Designing a minibinder against an actinomycete acyl carrier protein

The site centers on a serine at the start of a helix, in the Asp-Ser-Leu motif where acyl carrier proteins typically carry their phosphopantetheine arm. Our target is one such protein from Actinomycetes, and the binder is an 86-residue minibinder.

Target: MTKINLDDVRRLLRESAGVDESIDLDGDVGDLEFQDLGYDSLAVLELTARIEQEYGVKVREDDVTELTTPARLVDYVNRHVVVP

Starting design: SPFSREELMAIFEELVRRLLELLKDPSTTLSEVRRLVREYQKIFKASGDKRIMRKLNRAMKLIIEVYLNPKRKEQLEGDFEEVIND

Modelled complex:
Amino acid sequence: MTKINLDDVRRLLRESAGVDESIDLDGDVGDLEFQDLGYDSLAVLELTARIEQEYGVKVREDDVTELTTPARLVDYVNRHVVVP
Amino acid sequence: SPFSREELMAIFEELVRRLLELLKDPSTTLSEVRRLVREYQKIFKASGDKRIMRKLNRAMKLIIEVYLNPKRKEQLEGDFEEVIND
């Protein structure tokens, strides 16, 4: 099982919803809210679905509202990776 | 919200029909799907009905999963019926 990092989130955001040209996604975005980066709840839902497929984890729909920043998403996913 | 729970369900079923029609075209992009879903999301958010919002999110997730694994499209209509009836 591979752990996720912030660069993986950056890649997935670019692949899914794209990137607002005014936003430096390669910058210090870990603690910025997804909505401030231009991603609404549907974009975050798509991101979590892509993470589920790529990392083999389950992201509960009820938890998505708490995954407000890239850093929180990374922490959530890494807590739910199965430890051998 | 000006809509009763029954009216919200009728609107959700309309969305499902429009999504299925839109997805008949294999060239339909996920961005086009998101735009349609956002129209209905505005209505459902304004209603304050958390149950209809969960149904919306489940429907959208099912579509995303089809884009990630096209074989799942065979099950989509049945899966939408389960969302409607849940």

All structures and binding changes here are computed, and none is confirmed by measurement. The serine is target S41, flanked by D40 and L42, and the binder approaches it with helix 2 (including positions 30–45) and helix 3 (including 57–68). Every replacement is made in the binder, starting from the best design so far.

1. R38E+K45N+L68Y replaces an arginine salt-bridged to target D40, a lysine grazing target S41, and a leucine against target A49, R50 and Q53. Compared with the starting design, it is predicted to reduce affinity. No reliable pose emerges, though E38 may repel target D40.

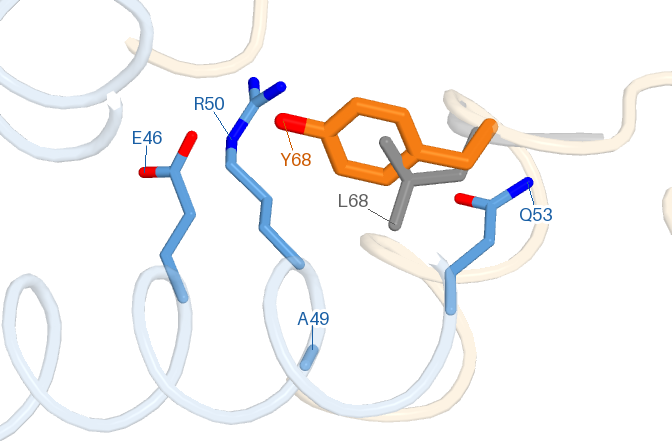
L68Y overlaid on the earlier pose near target A49, R50 and Q53, with the old side chain gray, the new one orange and target residues blue. Dashes in these pictures mark polar contacts in a single prediction; the description keeps to bonds found in a majority of the models.

2. R38N+N57F+Y67R changes that same arginine, an asparagine skimming target L45 and E61, and a tyrosine without a lasting contact. In silico, this looks like a large upgrade, and it becomes the best design so far. N38 hydrogen-bonds to target D40, F57 rests against target L45 and E61, and R67 forms a salt bridge with target E46. The pose shifts, moving binder R34 from target E46 to D40. Added nonpolar contact and charge pairing probably both help.

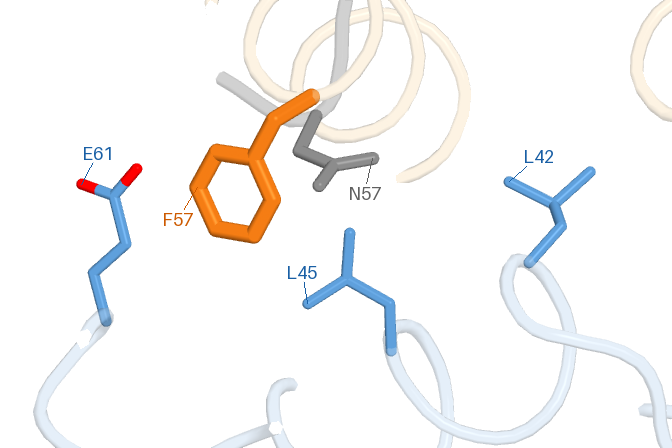
N57F with target L42, L45 and E61.

3. M60K+L68F alters the residues touching target L42 and R50, respectively. The binder carrying it shows a large predicted loss of affinity. Without a dependable pose, the cause could be the new charge, the bulky ring or both.

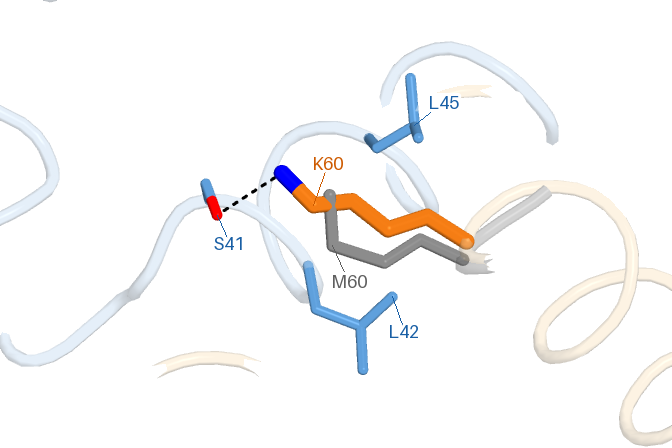
M60K with target S41, L42 and L45.

4. R34I+Q41R+R67Q replaces the salt-bridge partners of target D40 and E46, along with the glutamine hydrogen-bonded to target S41. The computed takeaway is that binding deteriorates sharply. The complex cannot be modelled reliably, plausibly because neither isoleucine nor glutamine offers those acids a positive charge.

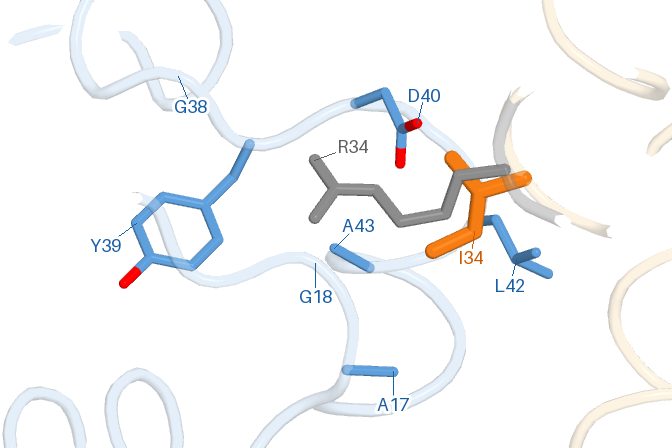
R34I with target residues including G38, D40 and L42.

5. K61R+R67Y changes a lysine lying against target L45 and the arginine paired with target E46. It is predicted to reduce affinity. R61 gains a salt bridge to target E52, but Y67 touches target E46 without balancing its charge. The new pairing apparently cannot make up for what is lost.

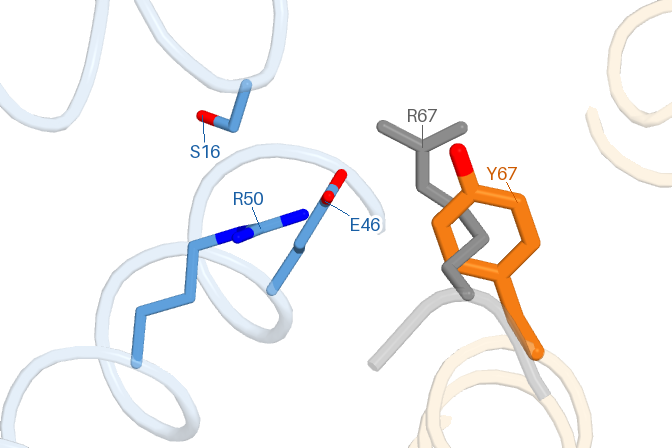
R67Y with target S16, E46 and R50.

6. F57H+I64K replaces the ring on target L45 and E61 and the isoleucine nestled among target L42, L45 and E46. Computationally, it looks like a major downgrade. No trustworthy pose results; both side chains become more polar, which probably suits the target's leucines poorly.

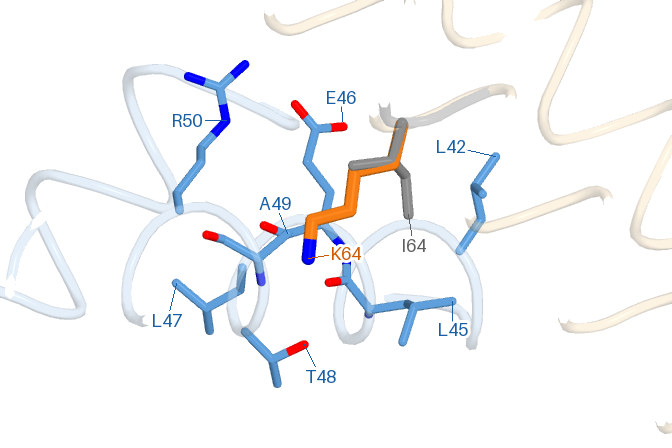
I64K overlaid on the earlier pose near target L42, L45, E46 and A49.

7. F57P+L68F changes the same ring and the leucine beside target R50. This binder shows a steep drop in predicted affinity, and its placement is uncertain. Proline lacks a backbone hydrogen-bond donor and may distort helix 3, although F68 could also contribute.

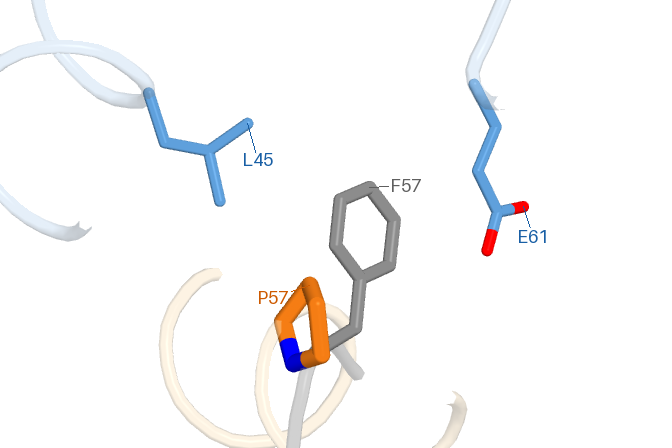
F57P overlaid on the earlier pose near target L45 and E61.

8. R67A+L68I alters the neighbors that contact target E46 and R50. In the prediction, binding deteriorates greatly. A67 makes no lasting contact, and I68 only brushes target A49, R50 and Q53. This end of helix 3 seems to need more reach than these side chains provide.

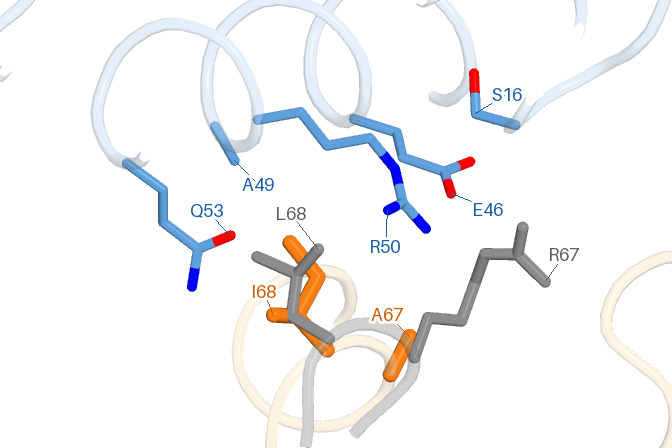
R67A and L68I with target E46, A49, R50 and Q53.

9. F57N+I64M replaces both hydrophobic residues that cover target L45. It is predicted to weaken binding severely, and no credible pose is found. Asparagine offers little nonpolar surface, and flexible methionine may fit less snugly than branched isoleucine.

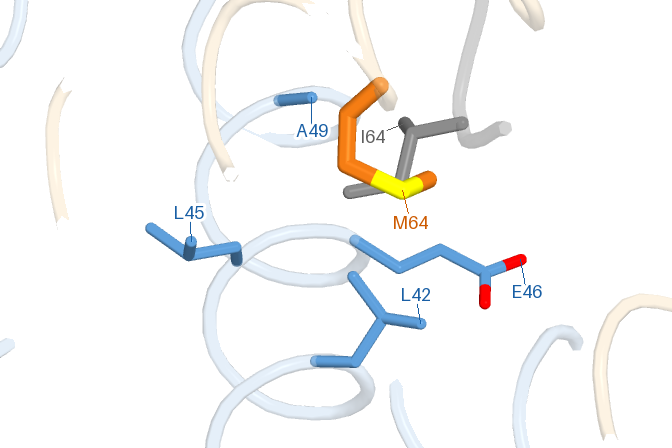
I64M with target L42, L45, E46 and A49.

10. Q41E+M60K changes the hydrogen-bond partner of target S41 and the methionine on target L42. In silico, it looks like an upgrade, and both replacements are carried forward. E41 keeps the hydrogen bond, while K60 adds its own to target S41 and still lies along L42. Lysine's nonpolar stem and polar tip appear to suit this boundary. The loss in variant 3 may therefore reflect F68 or the absence of E41.

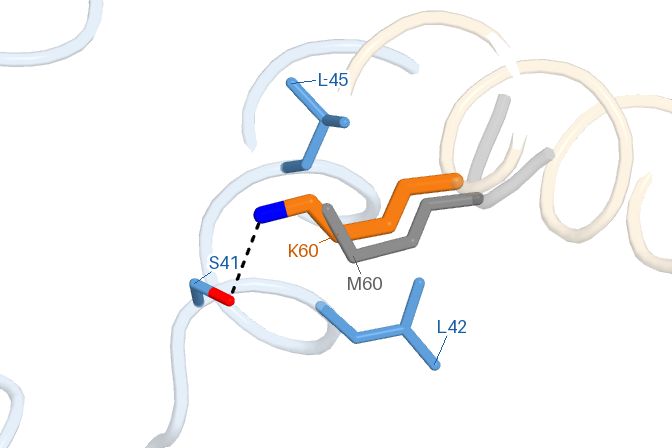
M60K with target S41, L42 and L45.

11. F57M+R67T replaces the ring, now touching target L45, E61 and V64, and the arginine on target E46. The binder shows a large loss of modelled affinity. M57 retains the ring's partners, but T67 falls out of contact, and binder K61 loses a salt bridge it had formed with target E52. The missing charge pairs are a likely cause.

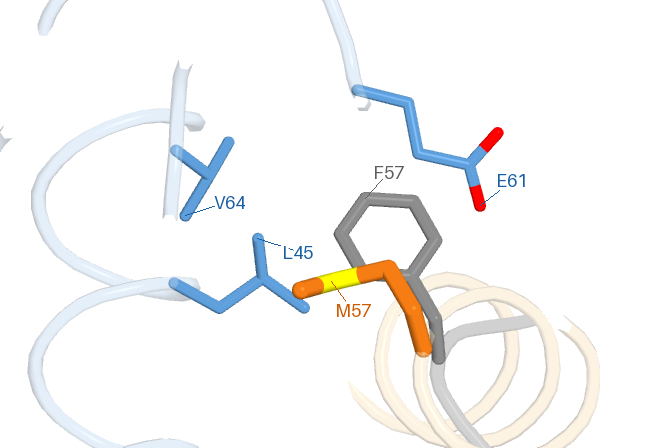
F57M with target L45, E61 and V64.

12. N38R+I63V changes the asparagine hydrogen-bonded to target D40 and an isoleucine against target L42. The computed takeaway is that binding improves, making this the best design so far. R38 restores the original salt bridge to target D40, and the smaller V63 still touches L42. The charge pair probably helps, suggesting that variant 2 gained through its other replacements.

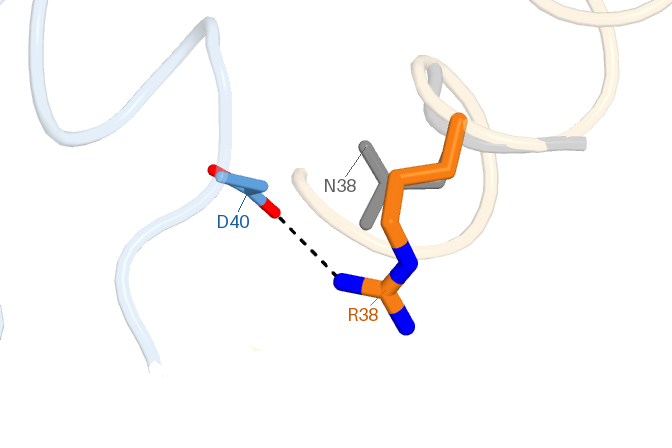
N38R with target D40.

13. V63Y+I64K+L68E alters nonpolar residues spanning target L42, L45, E46 and R50. It is predicted to reduce affinity drastically. No convincing pose remains, perhaps because a large ring and new charges disrupt a closely fitted, hydrophobic surface.

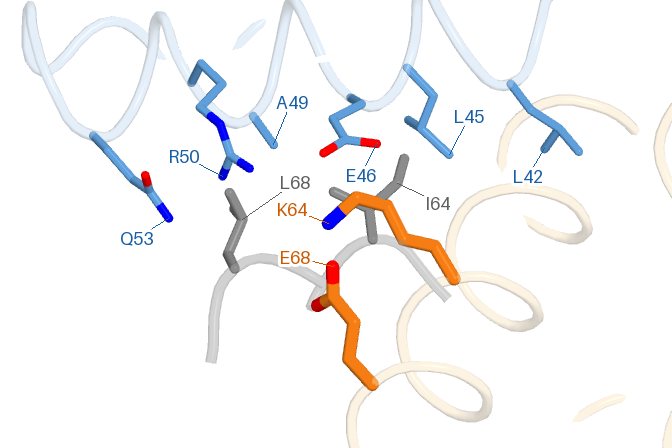
I64K and L68E with target L42, L45, E46 and R50.

14. E41Q+F57L+K60E replaces both hydrogen-bond partners of target S41, plus the ring on target L45 and E61. In the model, this looks like a substantial downgrade. Q41 and E60 still bond to the serine, but L57 reaches only target L45, and binder K61 loses its bridge to target E52. The smaller side chain at 57 and the added negative charge facing an acidic target may both cost affinity.

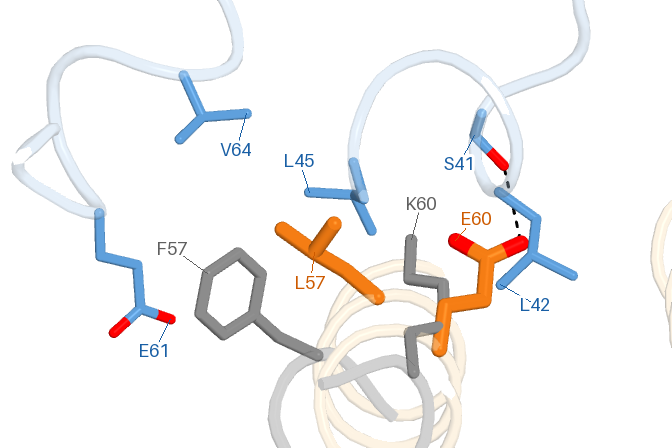
F57L and K60E with target S41, L42, L45 and E61.

15. F57Y+I64V again changes the residues that share target L45, with I64 also touching target L42 and E46. The binder shows a loss of predicted affinity. Y57 keeps the ring's contacts and reaches target V64, whereas the valine no longer meets target L42. That gap is a plausible cause, though tyrosine's hydroxyl cannot be ruled out.

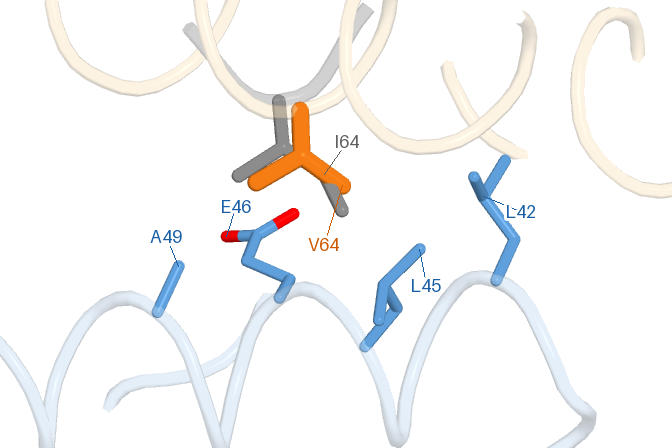
I64V with target L42, L45, E46 and A49.

16. V63T+R67E replaces the valine on target L42 and the arginine bridging to target E46. By computation, binding deteriorates heavily. T63 keeps its contact, but E67 sets a negative charge beside target E46, probably turning attraction into repulsion.

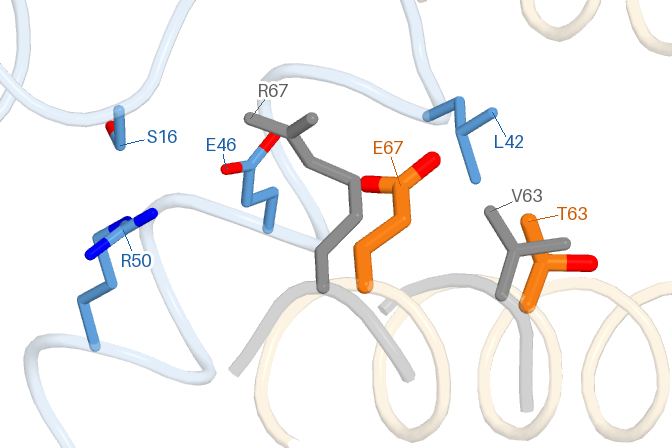
V63T and R67E with target L42, E46 and R50.

The best design overall is variant 12, which differs from the start by Q41E+N57F+M60K+I63V+Y67R. It is predicted to bind far better, with a confidently modelled interface.

Final design: SPFSREELMAIFEELVRRLLELLKDPSTTLSEVRRLVREYEKIFKASGDKRIMRKLFRAKKLVIEVRLNPKRKEQLEGDFEEVIND

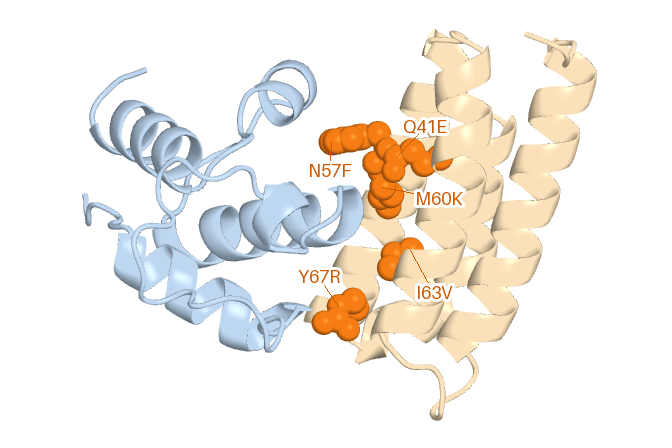
The final complex, with the target pale blue, the binder pale orange and side chains that differ from the start as orange spheres.

The predictions favor a hydrophobic center bordered by positive charges. On the binder, F57, V63 and I64 cover target L42 and L45, with L68 against target R50. Around them, R34 and R38 pair with target D40, K61 with target E52, and R67 with target E46, despite the nearby target R50. Binder E41 and K60 supply hydrogen bonds to target S41.

Because replacements always come in groups, individual preferences remain inferences. Still, every variant that removes F57, I64, R67 or L68 is predicted to bind worse. The models argue against shrinking or charging the hydrophobic center, adding rings at 63 or 68, putting proline in helix 3, and placing acids opposite target D40 or E46.